# Reshaping a minibinder for the copper homeostasis protein CutC

The target is a copper homeostasis protein CutC homolog from Sarcopterygii, possibly just one domain of it. Its site combines a strand available for backbone pairing with neighboring helices and loops rich in nonpolar side chains.

Target sequence: MLTGMADSFLMEVCVDSLESAINAERGGAGRIELCSSLLEGGVTPSLGLLQVTKQSVKIPVFVMIRPRGGDFLYTDQEVEVMRADIKLAKANGADGIVFGVLTEDGRVDSELSAELLAESRPLPVTFHRGKLTFKSLFHMKIKSTGLEAASKMSQ

The starting minibinder, 94 residues long: GEEREEEIEERILKKANKAVAALVRNVKNRSPEEYRQLVESIHIKITYGDRIYFVFVAPKKGGSNDFPFGFHIESVNKDVLREELLNVALRAEQ

Structure prediction before any mutation:
Amino acid sequence: MLTGMADSFLMEVCVDSLESAINAERGGAGRIELCSSLLEGGVTPSLGLLQVTKQSVKIPVFVMIRPRGGDFLYTDQEVEVMRADIKLAKANGADGIVFGVLTEDGRVDSELSAELLAESRPLPVTFHRGKLTFKSLFHMKIKSTGLEAASKMSQ
Amino acid sequence: GEEREEEIEERILKKANKAVAALVRNVKNRSPEEYRQLVESIHIKITYGDRIYFVFVAPKKGGSNDFPFGFHIESVNKDVLREELLNVALRAEQ
Repeated sequence: MLTGMADSFLMEVCVDSLESAINAERGGAGRIELCSSLLEGGVTPSLGLLQVTKQSVKIPVFVMIRPRGGDFLYTDQEVEVMRADIKLAKANGADGIVFGVLTEDGRVDSELSAELLAESRPLPVTFHRGKLTFKSLFHMKIKSTGLEAASKMSQ
Repeated sequence: GEEREEEIEERILKKANKAVAALVRNVKNRSPEEYRQLVESIHIKITYGDRIYFVFVAPKKGGSNDFPFGFHIESVNKDVLREELLNVALRAEQ
């Protein structure tokens, strides 16, 4: 929980390998969001990756619970997989859970989300809306700084 | 605060740049395609004040693996998300 304003940045980095988790911590990340297959949008990581990552970094590790790529409109069987993976993540040292479930019109599915939030207790939960759905949400309210300012930062 | 949004975004970019530099530290050992894939896979979220900043990374135009990367920032006020999350939390307590 951040209470300070001027210097209270929390940087969270999504990674799909042990090397990236260690490098993210070195680079100043305050929290890891761990997944597998990030190039496919990120899916639930293996328990082995979770265990070794927890042994290798000191910052909190949140675990992505996402049974497949693509949309966030899951079948009942896919939800069963998510519930099982939440239980396993909790048993294997996760510091938090990341998931997202949406309705067909792109809004948070409040009923299903509440069920998965209850399954995740007592761990904190971050809601993930996916890159595509995330852009739809932000398109209405966000001003971009553009690549020109970013190129000065990268030099 | 009274810090200008432009100044906050400059501080965000400095933090993101440090993280990206760490994530790509072995770039000389990667093909141009592996470099692009690594850079484009980087997802950084920075929470500061009442806003969440999403930092996206891309190779610069005209690129080779020696070109610097660029950043694109989008942000949202936490209050936009708060109402949906409150409803979820209330349902979860039932």

The binder's first strand pairs with target Leu10, Glu12 and Cys14. Its first helix lies over target Phe9 and Met11, and its third helix meets target Ala114 and Phe127. Each candidate makes replacements in the incumbent, the best binder so far. All structures and binding outcomes here are computed, not measured.

## 1. What do Arg11Lys, Asn26Asp and Glu84Asp do?

The candidate ranks about the same, so the starting design stays. Binder Lys11 still rests against target Phe9. Binder Asp26 trades a hydrogen bond with target Glu19 for a like-charge pairing, and the shorter Asp84 loses a salt bridge to target Arg129. Both changes look costly, so those polar contacts may contribute little.

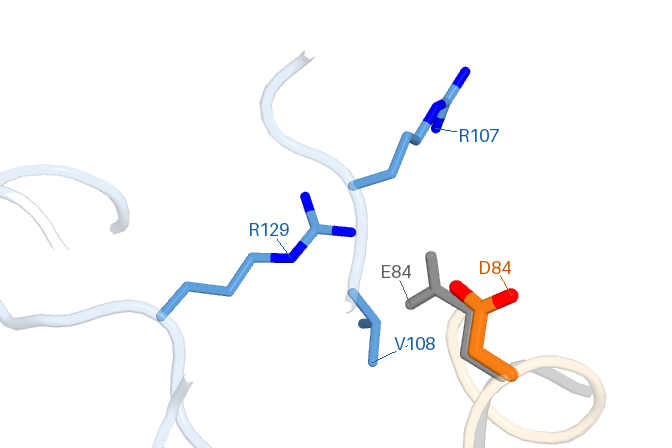
Glu84Asp near target Val108 and Arg129, with the old side chain gray, the new one orange and target residues blue. The close-ups each come from a single predicted structure, whose polar contacts are dashed; the text goes by what most predictions agree on, which may be fewer bonds.

## 2. How do Thr47Asp, Ile52Leu and Phe54Asp fare?

They are a predicted gain, and all three carry forward. Binder Asp47 keeps the backbone hydrogen bond to target Leu10. On the second strand, Leu52 reaches target His139, while Asp54 gives up contact with target Phe134. The binder shifts, adding a salt bridge from its Arg30 to target Glu19 and contact between its Lys45 and target Cys14. These may outweigh the lost packing, though no single replacement can be credited.

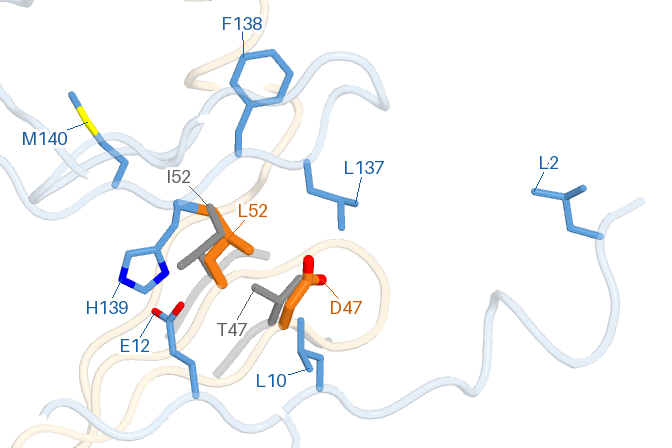
Thr47Asp and Ile52Leu with target Leu10, Glu12 and His139.

## 3. What follows from Lys15Phe, Ser41Ile and Leu81Trp?

This candidate ranks far worse. In the incumbent, Lys15 meets target Phe9, Ser41 meets target Leu38 and Leu39, and Leu81 meets target Phe138 and Met140. Extra bulk on all three binder helices could crowd the interface, but the candidate cannot be placed reliably, so its contacts are unknown.

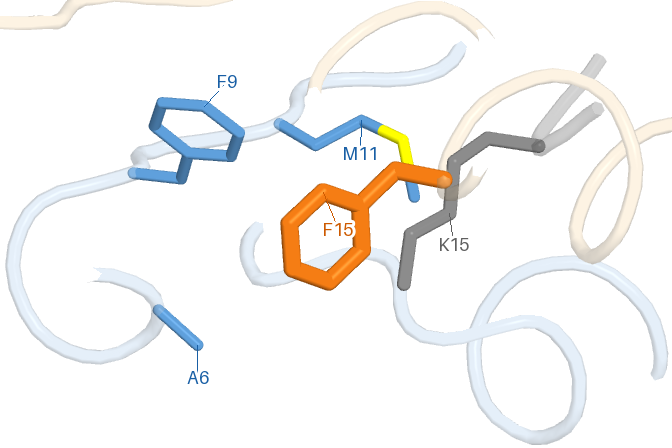
Lys15Phe with target Ala6, Phe9 and Met11.

## 4. What about Leu23Trp, Gln37Val and Leu81Ile?

The result is predicted to bind far more weakly. On the first helix, Leu23 touches target Ser20 and Ala24, but tryptophan keeps only the latter. The branched Val37 loses target Leu39, and Ile81 loses target Phe138 and Met140. All the new side chains are hydrophobic, which suggests that shape matters as well as greasiness.

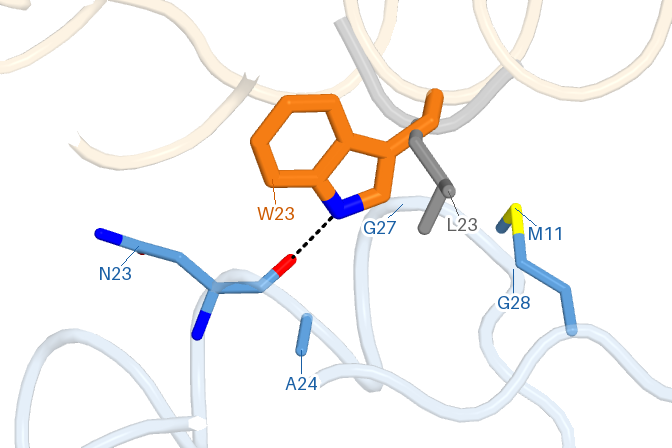
Leu23Trp near target Ala24 and Gly27, with the old binder laid onto the new pose.

## 5. Do Gln37Asn, Val57Leu and Leu81Met change the ranking?

It is essentially unchanged, and the incumbent stays. Binder Asn37 retains target Leu39, Leu57 grazes target Lys135, and Met81 settles against target Phe127, Arg129 and Met140. A shorter amide and a flexible nonpolar chain appear to be adequate substitutes at binder positions 37 and 81.

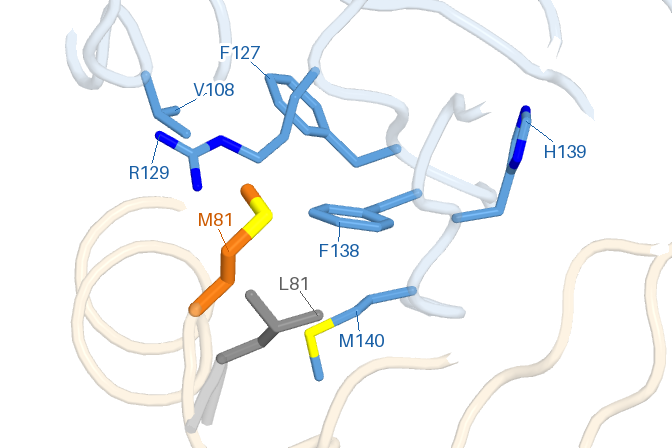
Leu81Met among target Phe127, Arg129, Phe138 and Met140.

## 6. Where do Ala19Trp, Ala22His and Glu84Ser lead?

They bring a large predicted loss. The incumbent's Ala19 sits against target Met11, its Ala22 skims target Asn23 and Gly27, and its Glu84 brushes target Val108. Small alanines probably let the first helix approach closely, where rings would obstruct it. No dependable binding arrangement emerges to check this.

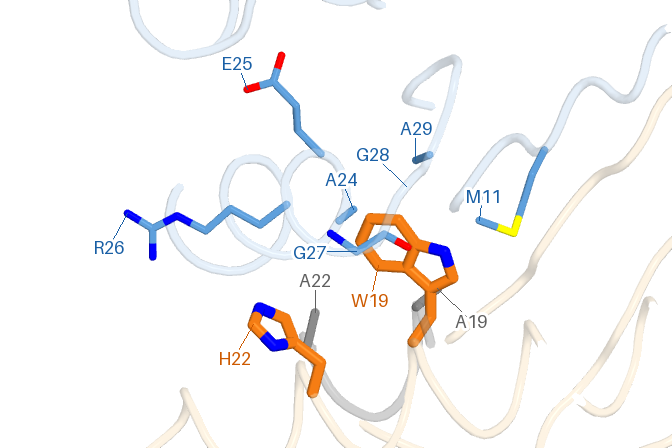
Ala19Trp and Ala22His near target Met11 and Gly27, with the candidate laid onto the incumbent's pose.

## 7. How do Ala19Gly, Glu74Leu and Lys78Arg compare?

They make a far poorer predicted binder. Gly19 hardly reaches target Met11, position 74 still only grazes target Lys141, and position 78 remains without a steady partner. The binder moves, and its His43 loses the backbone hydrogen bond to target Cys14, although its Asp47 gains one to target Ser8. Glycine removes a packing methyl group and tends to loosen helices, a plausible contributor.

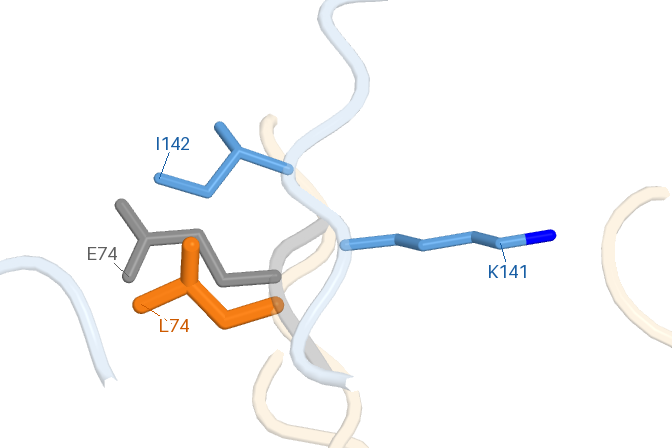
Glu74Leu near target Lys141 and Ile142, with the old binder laid onto the new pose.

## 8. What comes of Lys45Arg, Glu74Asp and Leu85Tyr?

Predicted binding holds about level, and none is kept. On the first strand, Arg45 adds a salt bridge to target Glu12 but stops touching target Cys14 and His139. On the third helix, Tyr85 reaches target Val108 as well as Phe127. Binder Asp74 stays marginal. The gains and losses may cancel.

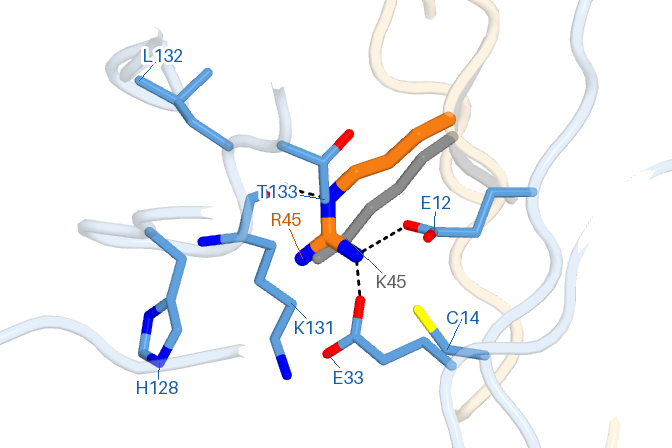
Lys45Arg with target Glu12, Cys14 and Glu33.

## 9. What happens with Tyr48Ala, Leu52His and Lys78Ile?

The combination is computed to be strongly unfavorable. Binder Tyr48 covers target Ser8 and Phe9, whereas alanine merely brushes target Leu38. Binder His52 loses target His139, and Ile78 finds no partner. The salt bridge from binder Arg30 disappears too. The aromatic ring may help anchor the first strand, though it is not tested alone.

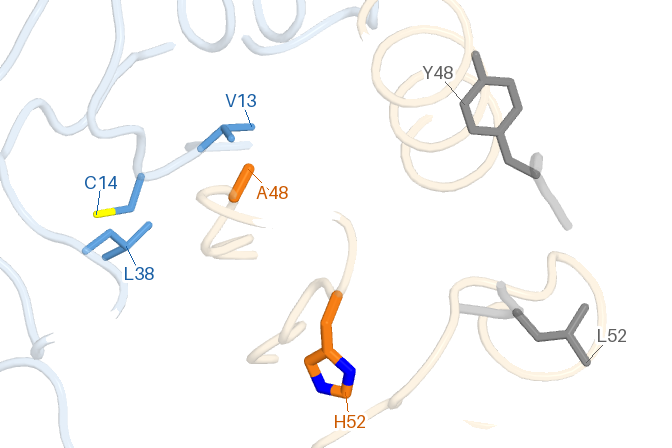
Tyr48Ala and Leu52His with target Val13, Cys14 and Leu38, with the old binder laid onto the new pose.

## 10. How do Ala58Val, Phe71Arg and Ala89Asn rank?

They rank worse. The binder docks differently: loop position 58, previously without a steady contact, now makes a backbone hydrogen bond to target Leu10. The polar Arg71 and Asn89 lose faint contacts with target Met153 and Leu117, respectively. The new bond probably reflects a less suitable overall arrangement.

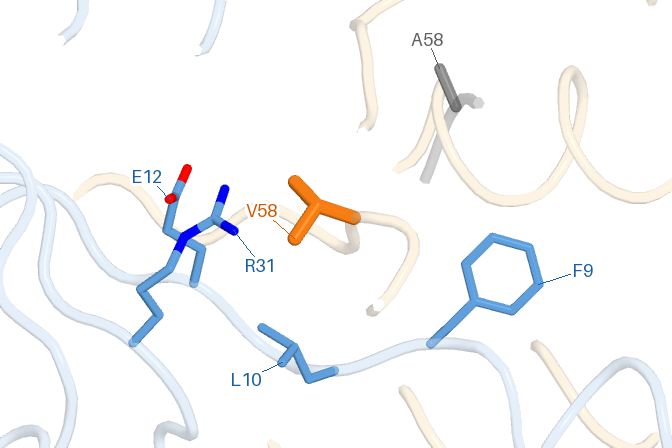
Ala58Val near target Leu10 and Glu12, with the old binder laid onto the new pose.

## 11. What is the effect of Ala58Val, Glu84Phe and Glu93Thr?

It is a predicted loss. Binder Phe84 sits more fully against target Val108, but Thr93 forfeits a salt bridge to target Arg121, and Val58 has no steady partner this time. Binder Lys15 gains a salt bridge to target Asp7, while binder Lys45 leaves target Cys14. The added contacts apparently fail to compensate.

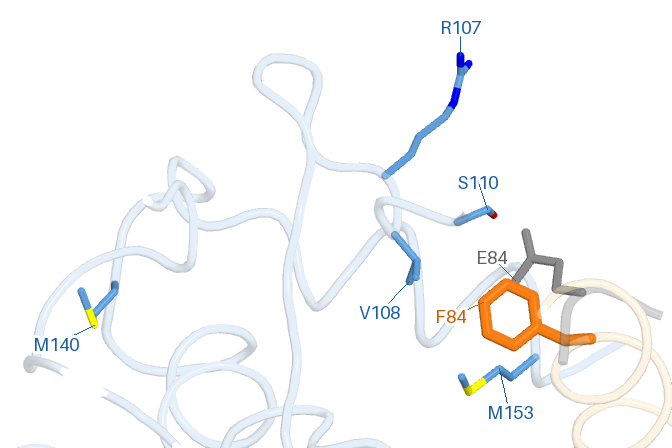
Glu84Phe beside target Arg107, Val108 and Ser110.

## 12. What do Lys45Arg, Asp47Gln and Glu84Asp bring?

The candidate is predicted to bind more weakly. Both first-strand positions keep their backbone hydrogen bonds, but Arg45 loses lysine's salt bridge to target Glu33 and its packing against target Cys14 and His139. Binder Asp84 gains a salt bridge to target Arg107, while binder Arg30 loses its own. Arginine keeps target Glu33 in candidate 8, so its fit seems to depend on the accompanying replacements.

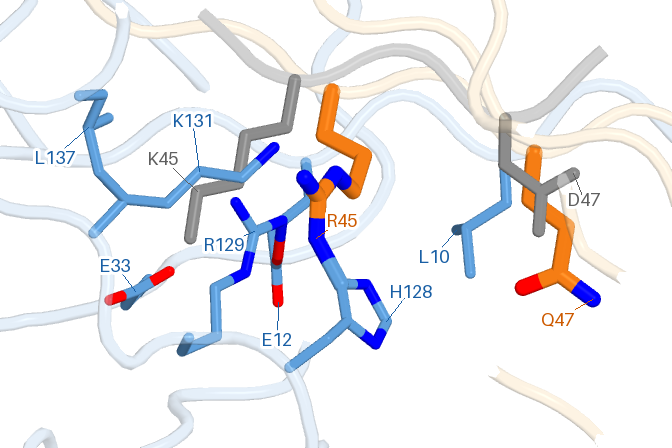
Lys45Arg and Asp47Gln with target Leu10, Glu12 and Glu33.

## 13. How does the binder respond to Lys15Met, Lys60Glu and Leu85Tyr?

It is predicted to bind more tightly and becomes the incumbent. Met15 touches target Met11 as well as Phe9, offering that nonpolar patch an uncharged, flexible chain. Tyr85 spans target Val108, Phe127 and Arg129, where leucine meets only the phenylalanine. Binder loop position 60 has no steady contact either way. Broader packing is a reasonable explanation, but tyrosine brings no net gain in candidate 8, so credit stays with the set.

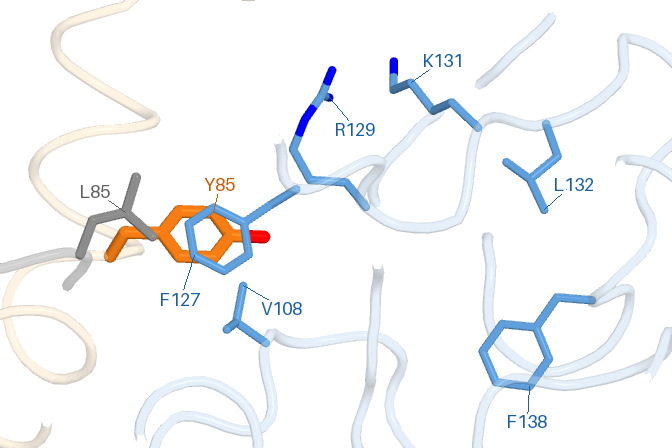
Leu85Tyr with target Val108, Phe127 and Arg129.

## 14. Where do Glu9Lys, Lys18Gln and Glu84Ala land?

They rank far worse than the new incumbent. Binder Gln18 loses target Gly27, Ala84 loses a light touch on target Val108, and Lys9 has no steady partner. As the binder shifts, its Tyr85 leaves target Arg129 and its Glu34 nears the like-charged target Glu19. These indirect effects may contribute, since the direct losses look modest.

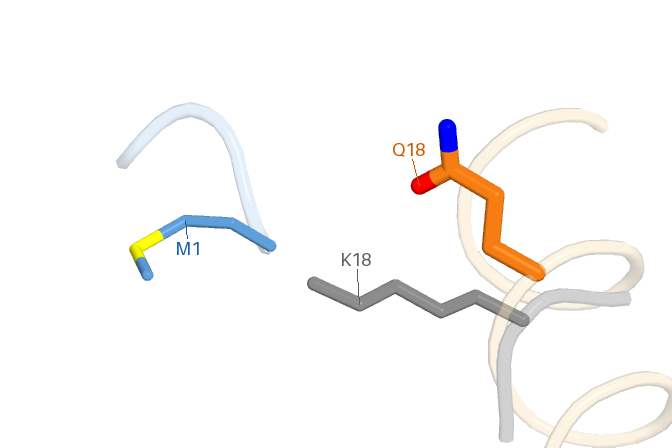
Lys18Gln with target Met1, with the old binder laid onto the new pose.

## 15. What results from Glu9Ile, Ala19Gly and Tyr85Phe?

This is a poorer predicted binder. Binder Ile9 gains target Met153, and Phe85 keeps tyrosine's packing partners, but Gly19 again largely loses target Met11. Glycine is the natural suspect, though the missing tyrosine hydroxyl or the new isoleucine could also matter.

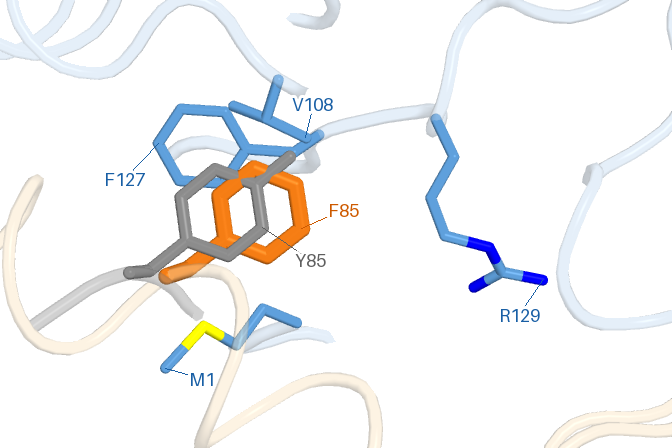
Tyr85Phe with target Val108, Phe127 and Arg129.

## What this target wants from a binder

Candidate 13 is the overall best and ranks better than the start. It carries Lys15Met, Thr47Asp, Ile52Leu, Phe54Asp, Lys60Glu and Leu85Tyr, and its interface is confidently predicted.

Final sequence: GEEREEEIEERILKMANKAVAALVRNVKNRSPEEYRQLVESIHIKIDYGDRLYDVFVAPEKGGSNDFPFGFHIESVNKDVLREEYLNVALRAEQ

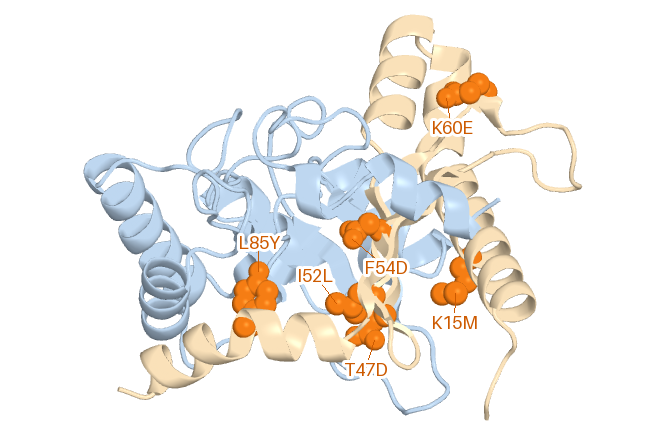
The final complex, with the target pale blue, the binder pale orange and side chains that differ from the start as orange spheres.

The predictions favor a paired strand with packing on both sides. Binder His43, Lys45 and Asp47 hydrogen-bond to the backbone of target Cys14, Glu12 and Leu10, and the lysine also forms a salt bridge with target Glu33. Target Phe9 and Met11 suit nonpolar or aromatic partners, supplied by binder Met15, Ala19, Ile44, Ile46 and Tyr48. Along the first helix, Lys18 meets target Gly27, Leu23 fits target Ser20 and Ala24, and Arg30 complements target Glu19.

On the third helix, the favored design sets an aromatic ring at position 85 against target Val108, Phe127 and Arg129, with compact Val88 and Ala92 beside target Ala114.

Because replacements come in groups, the warnings are inferences. The predictions disfavor sets that put glycine or tryptophan at binder position 19, add large rings at 15, 22 or 23, or remove binder Lys18 or Tyr48. They favor extending nonpolar contact while leaving the strand pairing intact.